Designing a nanobody against a HigA family antidote protein

Target, a bacterial HigA family addiction module antidote protein: MFRRAVHPGEILQGELAELDVTPTEFARQVDVPPNRVSQIIAGKRSVTSDTALRFGHWFGVDPQFWLNLQAQFDLAAAEESVGAAVRALPTAPNLS

Starting nanobody, numbered sequentially along the chain: QVQLQESGGGLVQAGGSLRLSCAASGRTSDIFIMGWYRQAPGKERELVATIILRATAYYADSVRGRFTIARDNAKNTVYLQMNSLNPEDTAVYYCNAATLGSRPGGFDEYWGQGTQVTVSS

Backbone model:
Amino acid sequence: MFRRAVHPGEILQGELAELDVTPTEFARQVDVPPNRVSQIIAGKRSVTSDTALRFGHWFGVDPQFWLNLQAQFDLAAAEESVGAAVRALPTAPNLS
Amino acid sequence: QVQLQESGGGLVQAGGSLRLSCAASGRTSDIFIMGWYRQAPGKERELVATIILRATAYYADSVRGRFTIARDNAKNTVYLQMNSLNPEDTAVYYCNAATLGSRPGGFDEYWGQGTQVTVSS
Repeated sequence: MFRRAVHPGEILQGELAELDVTPTEFARQVDVPPNRVSQIIAGKRSVTSDTALRFGHWFGVDPQFWLNLQAQFDLAAAEESVGAAVRALPTAPNLS
Repeated sequence: QVQLQESGGGLVQAGGSLRLSCAASGRTSDIFIMGWYRQAPGKERELVATIILRATAYYADSVRGRFTIARDNAKNTVYLQMNSLNPEDTAVYYCNAATLGSRPGGFDEYWGQGTQVTVSS
């Protein structure tokens, strides 16, 4: 599906560019501060449930699409950061 | 369930062009990601191009500038325009689609059967 984990902001940026809509105008249309949109595009801010509803409505797509992208990105980042340390931790005993 | 059917493969001389098509059927309203992979004999399957939503596209470095992916969302069809083909592009090309998954935070992937592209020198 993806060669690497993709932040939702990359998808947002690409879709807005295709539609020739600036991030500032998009922010106005979805009723959020322009800084929120710019930070999401830069990959510095997560898409939350409120934001996913606004993006989903504007684009006409299921809001869960945005949350699923964010979840995959967050897990990939955590794996890179703490994955080896976590894998060294114990697992639950076999309780079957 | 989503079914994918590739078409447009074949034999072409080096320097030539082909256009691949992949039509999706079934529950197509939930397809957010479509793409093309290829596998040459003895090699691993590799991503060629992917398109997300309407227009956001990614390409393998080996095809950038020569291949173009496009999507007709009304028909749930994705196209791969392949220009300036060379023998190293010879492979089976597979269509791929992703929908929201049954697991939270995930996507379910579907694959076509593949179409052969052969580039002769």

All structures and outcomes here are computed, and no affinity measurement supports them.

The first mutant, Phe32Ile + Gly106Leu, underperforms the starting sequence by a wide margin in silico. In CDR1, Phe32 rests against target Val61 and Phe65, whereas isoleucine reaches only Phe65. In CDR3, Leu106 keeps the backbone hydrogen bond to target Asn68. Binder Leu53 also loses touch with target Ile11. Thinner hydrophobic packing may contribute, but neither swap can be singled out.

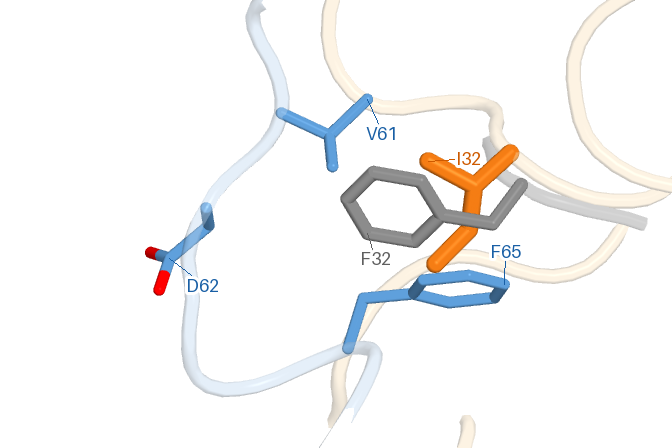
Phe32Ile beside target Val61, Asp62 and Phe65, with the old side chain gray, the new one orange and target residues blue. Here and below, any dashes link polar atoms that lie close in one sampled model; the text follows the consensus of the predictions, so the two can differ.

Ile33Pro + Arg54Ser is predicted to destabilize the complex severely. Proline in CDR1 keeps Ile33's contact with target Phe2 but gives up Met1. Serine in CDR2 retains the backbone hydrogen bond to target Glu15 and adds another bond to that residue. The nanobody shifts, however, and framework Tyr37 and Leu47 let go of the target's N-terminus. One extra bond seems poor compensation for the rearrangement, whichever swap causes it.

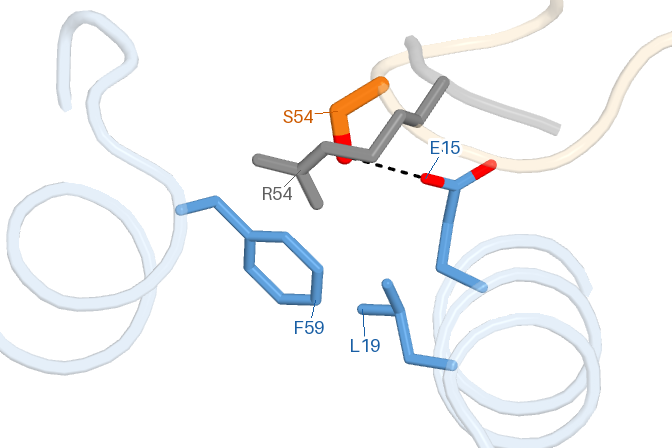
Arg54Ser with target Glu15, Leu19 and Phe59.

Phe32Tyr outperforms the starting sequence in silico. The ring still lies against target Val61 and Phe65, and now also meets Asp62 and hydrogen-bonds to its backbone. The added hydroxyl probably helps by finding a polar partner without sacrificing the packing. This mutant becomes the parent sequence, the best so far and the base for further swaps.

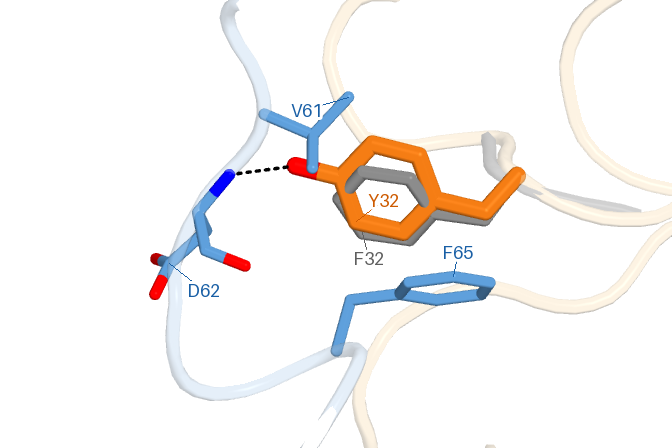
Phe32Tyr with target Val61, Asp62 and Phe65.

With Phe107Ile, the complex is predicted to be far less stable. The CDR3 phenylalanine spans target Met1, Phe65, Asn68, Leu69 and Gln72, while isoleucine only grazes Gln72. Binder Leu100 also loses target Phe65, and Gly106 its bond to Asn68. Hydrophobicity alone appears insufficient where a broad ring covers this helix face.

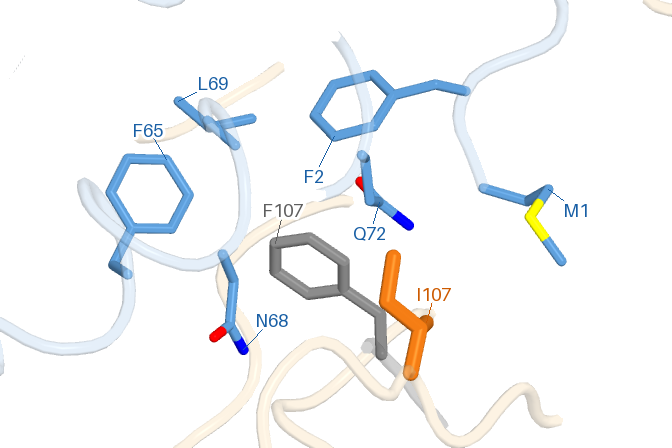
Phe107Ile with target Met1, Phe2, Phe65, Asn68, Leu69 and Gln72.

Gly106Met leaves predicted stability about the same and is not kept. The hydrogen bond to target Asn68 survives and the methionine adds no contact, as might be expected of a position that works through its backbone.

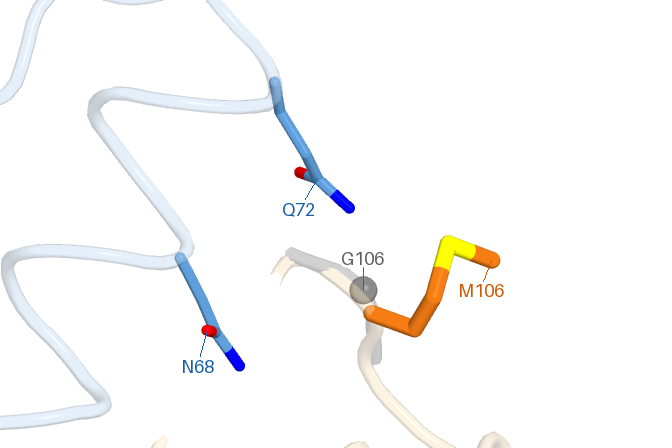
Gly106Met near target Asn68 and Gln72.

Ile52Leu underperforms the parent sequence badly in silico. In CDR2, isoleucine touches target Phe2, Ile11 and Phe65, and leucine keeps the last two. Since these side chains are isomers, the penalty probably reflects shape: moving the branch outward by one carbon may spoil a close hydrophobic fit.

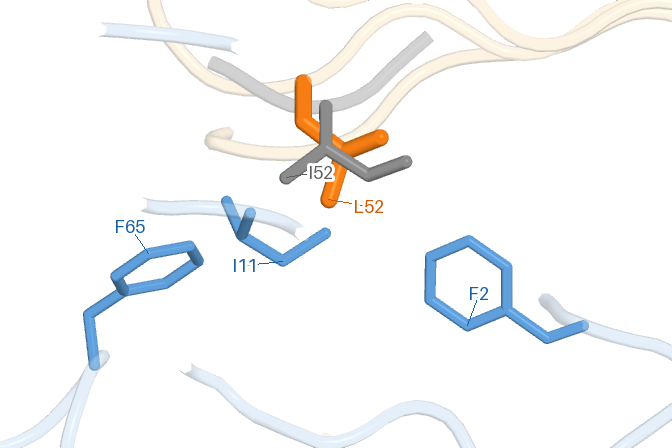
Ile52Leu with target Phe2, Ile11 and Phe65.

Phe107Trp + Glu109Asp is predicted to stabilize the complex, and becomes the parent sequence. Tryptophan gives up target Met1 but still covers Phe65, Asn68, Leu69 and Gln72, adding a hydrogen bond to Gln72. Further along CDR3, Asp109 trades glutamate's contact with target Met1 for a salt bridge to Arg3. Binder Ile33 likewise moves from Met1 to Arg3, Tyr58 picks up target Arg4, and Ile52 loses target Phe2. The charge pair, the larger ring or both could account for the gain.

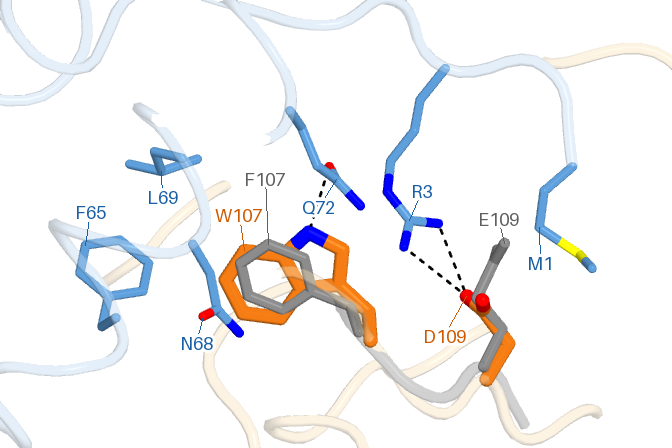
Phe107Trp + Glu109Asp with target Met1, Arg3, Phe65, Asn68, Leu69 and Gln72.

On this new parent sequence, Ile52Leu is again predicted to be strongly destabilizing. Both residues now touch the same target pair, Ile11 and Phe65, so the earlier loss of Phe2 cannot be the whole explanation. Neighboring binder Leu53 loses target Ile11, hinting that leucine at 52 disturbs how the loop sits.

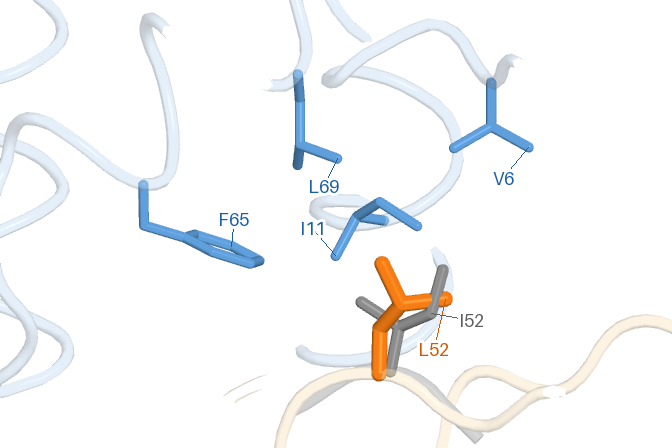
Ile52Leu with target Val6, Ile11, Phe65 and Leu69.

Leu100Ile performs on a par with the parent sequence in silico and is set aside. This CDR3 position keeps target Gln64 and Phe65 and drops Asp62. Branching seems to matter less here than at 52.

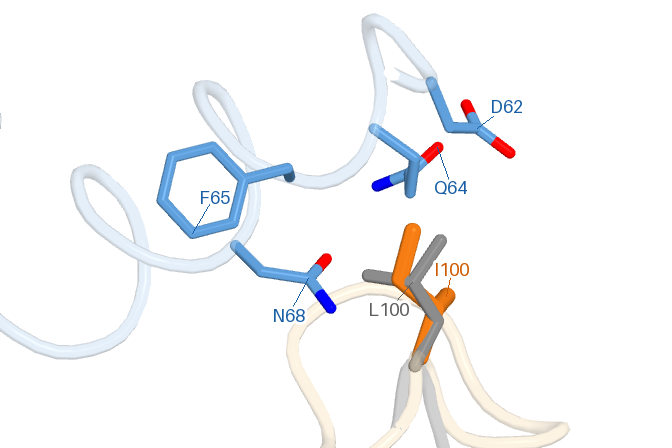
Leu100Ile with target Asp62, Gln64, Phe65 and Asn68.

Leu53Arg brings a large predicted destabilization. The CDR2 leucine nestles among target Ile11, Glu15, Phe65 and Trp66. Arginine instead lies along Gly14 and Glu18 and forms a salt bridge with Glu15. The nanobody repositions, and its Tyr32 loses both target Val61 and the bond to Asp62. Pairing with nearby acids apparently cannot replace filling a largely hydrophobic site.

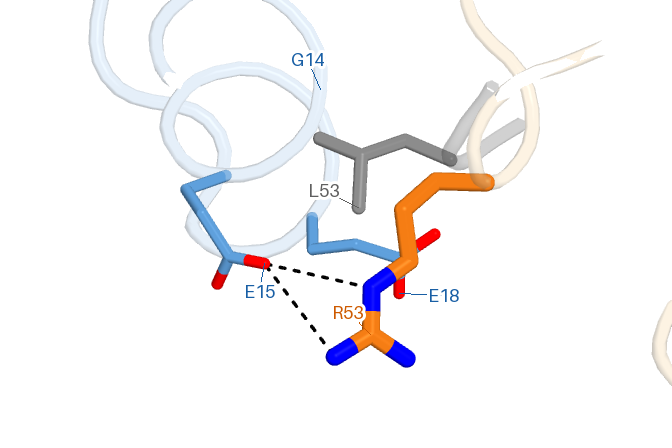
Leu53Arg with target Gly14, Glu15 and Glu18, the old binder laid onto the new pose.

Ile52Tyr outperforms the parent sequence in silico and takes its place. Tyrosine holds target Ile11 and Phe65 and extends to Leu69, while binder Asn96 gains a hydrogen bond to target Arg3. The longer, flat side chain probably fills hydrophobic space that neither isoleucine nor leucine reaches.

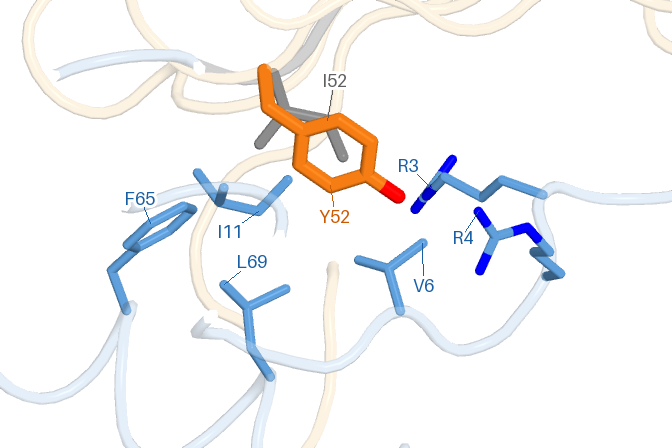
Ile52Tyr with target Arg3, Arg4, Val6, Ile11, Phe65 and Leu69.

Leu53Gln is predicted to destabilize the complex. Glutamine remains against target Glu15 and Phe65 but loses Ile11 and Trp66. Binder Tyr32 also stops leaning on target Asp62, and the bond from Asn96 to target Arg3 disappears. With even a neutral polar residue costly, this site seems to prefer a nonpolar occupant.

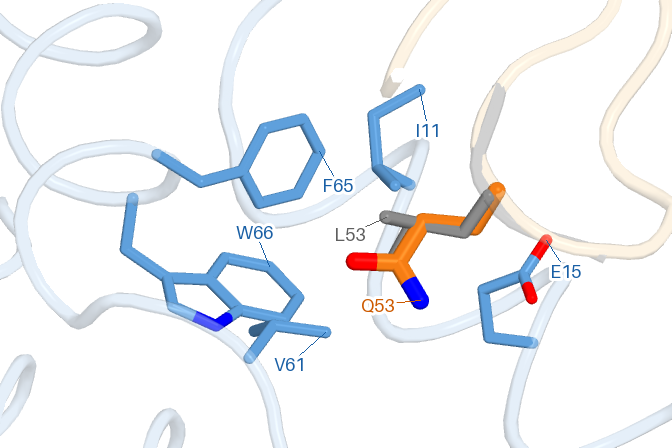
Leu53Gln with target Ile11, Glu15, Val61, Phe65 and Trp66.

Asn96Gln + Gly106Ala makes little difference in silico and is not carried forward. At the base of CDR3, glutamine merely brushes target Arg3, where asparagine forms a hydrogen bond. Ala106 preserves the backbone bond to target Asn68. Unless the swaps offset each other, the Asn96 bond contributes little.

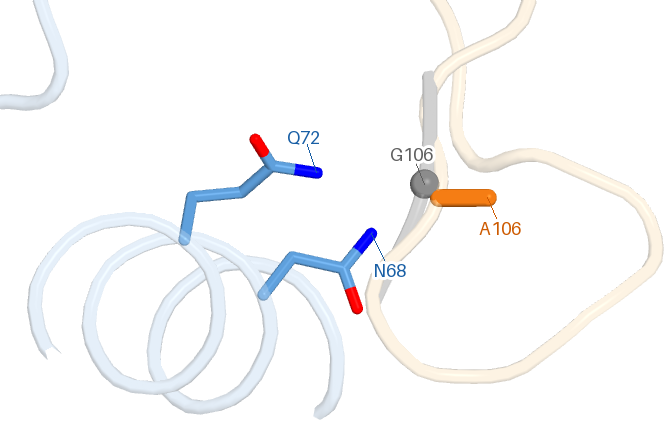
Gly106Ala near target Asn68 and Gln72.

The reversion Trp107Phe roughly matches the parent sequence in predicted stability, and tryptophan stays. Phenylalanine covers the same target residues, Phe65, Asn68, Leu69 and Gln72. The bonds from binder positions 105 and 107 to Gln72 vanish, as does that from Asn96 to Arg3, without evident cost. Ring packing thus appears to be what counts. This also hints that Asp109 drove the earlier paired gain, though position 52 has changed since.

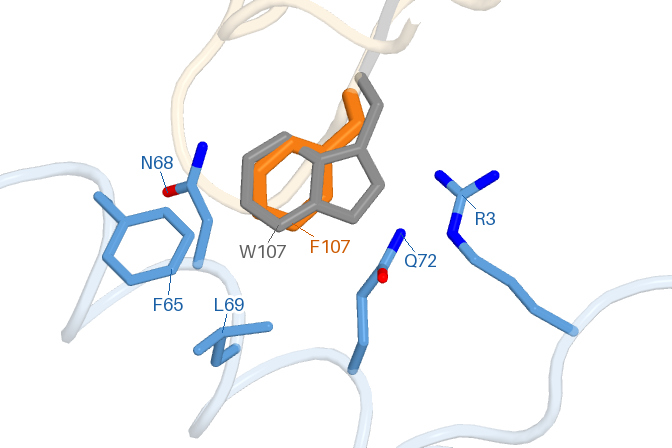
Trp107Phe with target Arg3, Phe65, Asn68, Leu69 and Gln72.

Trp107Ser underperforms the parent sequence in silico. Serine makes no lasting contact with the target, leaving the ring's site vacant. Binder Ile33 and Tyr37 lose target Arg3 and Phe2, respectively, and binder Asp30 comes near the similarly charged target Asp62. As with isoleucine, the missing aromatic surface is the likely cause.

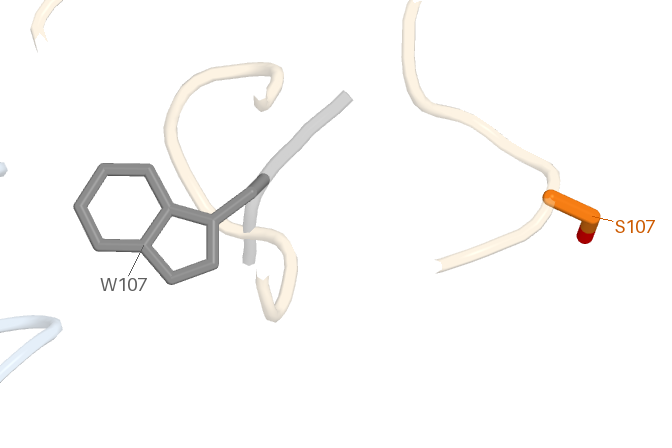
Trp107Ser with the old binder laid onto the new pose and no target residue close enough to draw.

Tyr32Val + Trp107Phe is predicted to be about neutral and is not adopted. Valine touches only target Phe65, giving up Val61 and Asp62, while Phe107 keeps the ring packing without the hydrogen bond to target Gln72. The contacts do not explain why these losses are tolerated, given tyrosine's earlier benefit. Position 32 may matter less once other sites have improved.

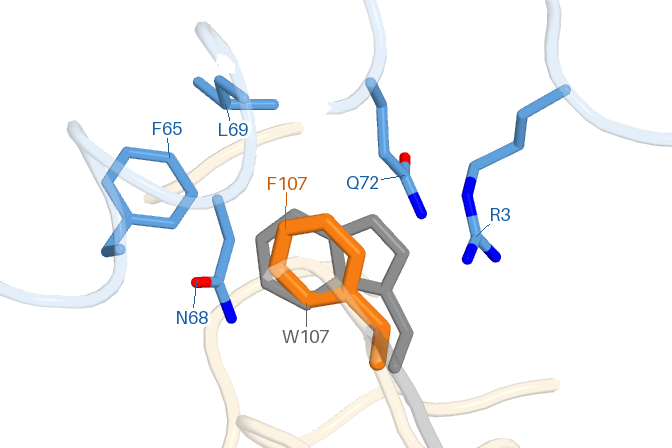
Trp107Phe with target Arg3, Phe65, Asn68, Leu69 and Gln72.

For Gly105Asn, predicted stability is essentially unchanged, so glycine remains. This CDR3 position keeps its backbone bond to target Gln72, loses the one to Asn68 and gains contact with Ala71, in what seems an even exchange.

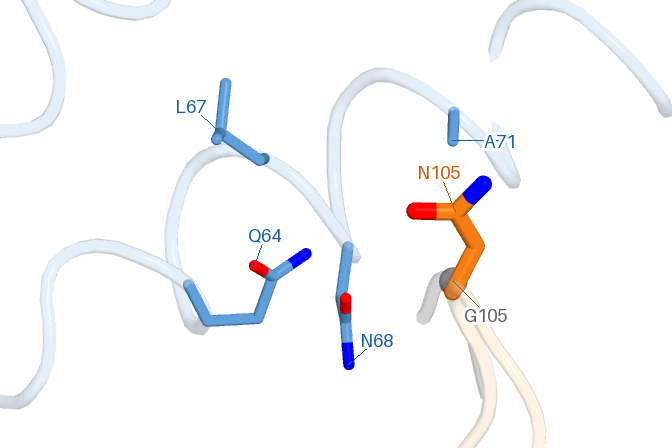
Gly105Asn with target Gln64, Leu67, Asn68 and Ala71.

The best design carries Phe32Tyr + Ile52Tyr + Phe107Trp + Glu109Asp. It far outperforms the starting sequence in silico, and its interface is modelled with confidence.

Final nanobody: QVQLQESGGGLVQAGGSLRLSCAASGRTSDIYIMGWYRQAPGKERELVATIYLRATAYYADSVRGRFTIARDNAKNTVYLQMNSLNPEDTAVYYCNAATLGSRPGGWDDYWGQGTQVTVSS

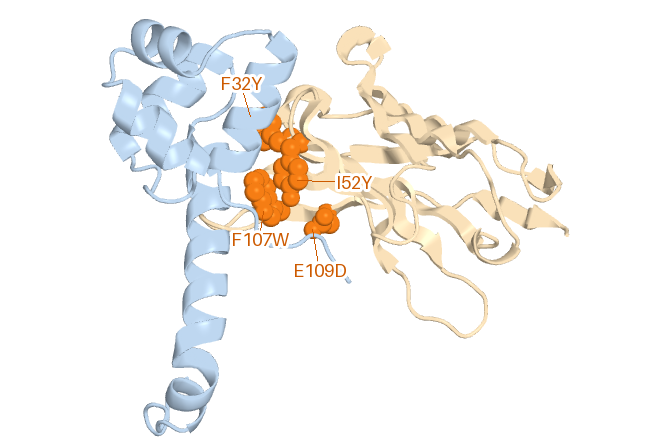
The whole final complex, with the target pale blue, the binder pale orange and side chains that differ from the start as orange spheres.

The predictions favor a binder that surrounds target Phe65 and its hydrophobic neighbors with well-shaped side chains. Three binder positions stand out: tyrosine at 52 reaching from target Ile11 to Leu69, leucine at 53 against Ile11 and Trp66, and tryptophan or phenylalanine at 107 over the Phe65 to Gln72 stretch. Tyrosine at 32 helps early but looks less essential later, and aspartate at 109, never tested alone, offers a charge partner for target Arg3. The final model also retains hydrogen bonds from CDR2 residues 54 to 56 to target Glu15 and from Tyr58 to Glu10, although their worth is not isolated. There is some latitude at binder positions 100, 105 and 106, the last two bonding through their backbones. The predictions argue against leucine at 52, polar or charged residues at 53, a nonaromatic residue at 107, and new polar contacts that come at the price of displacing the nanobody.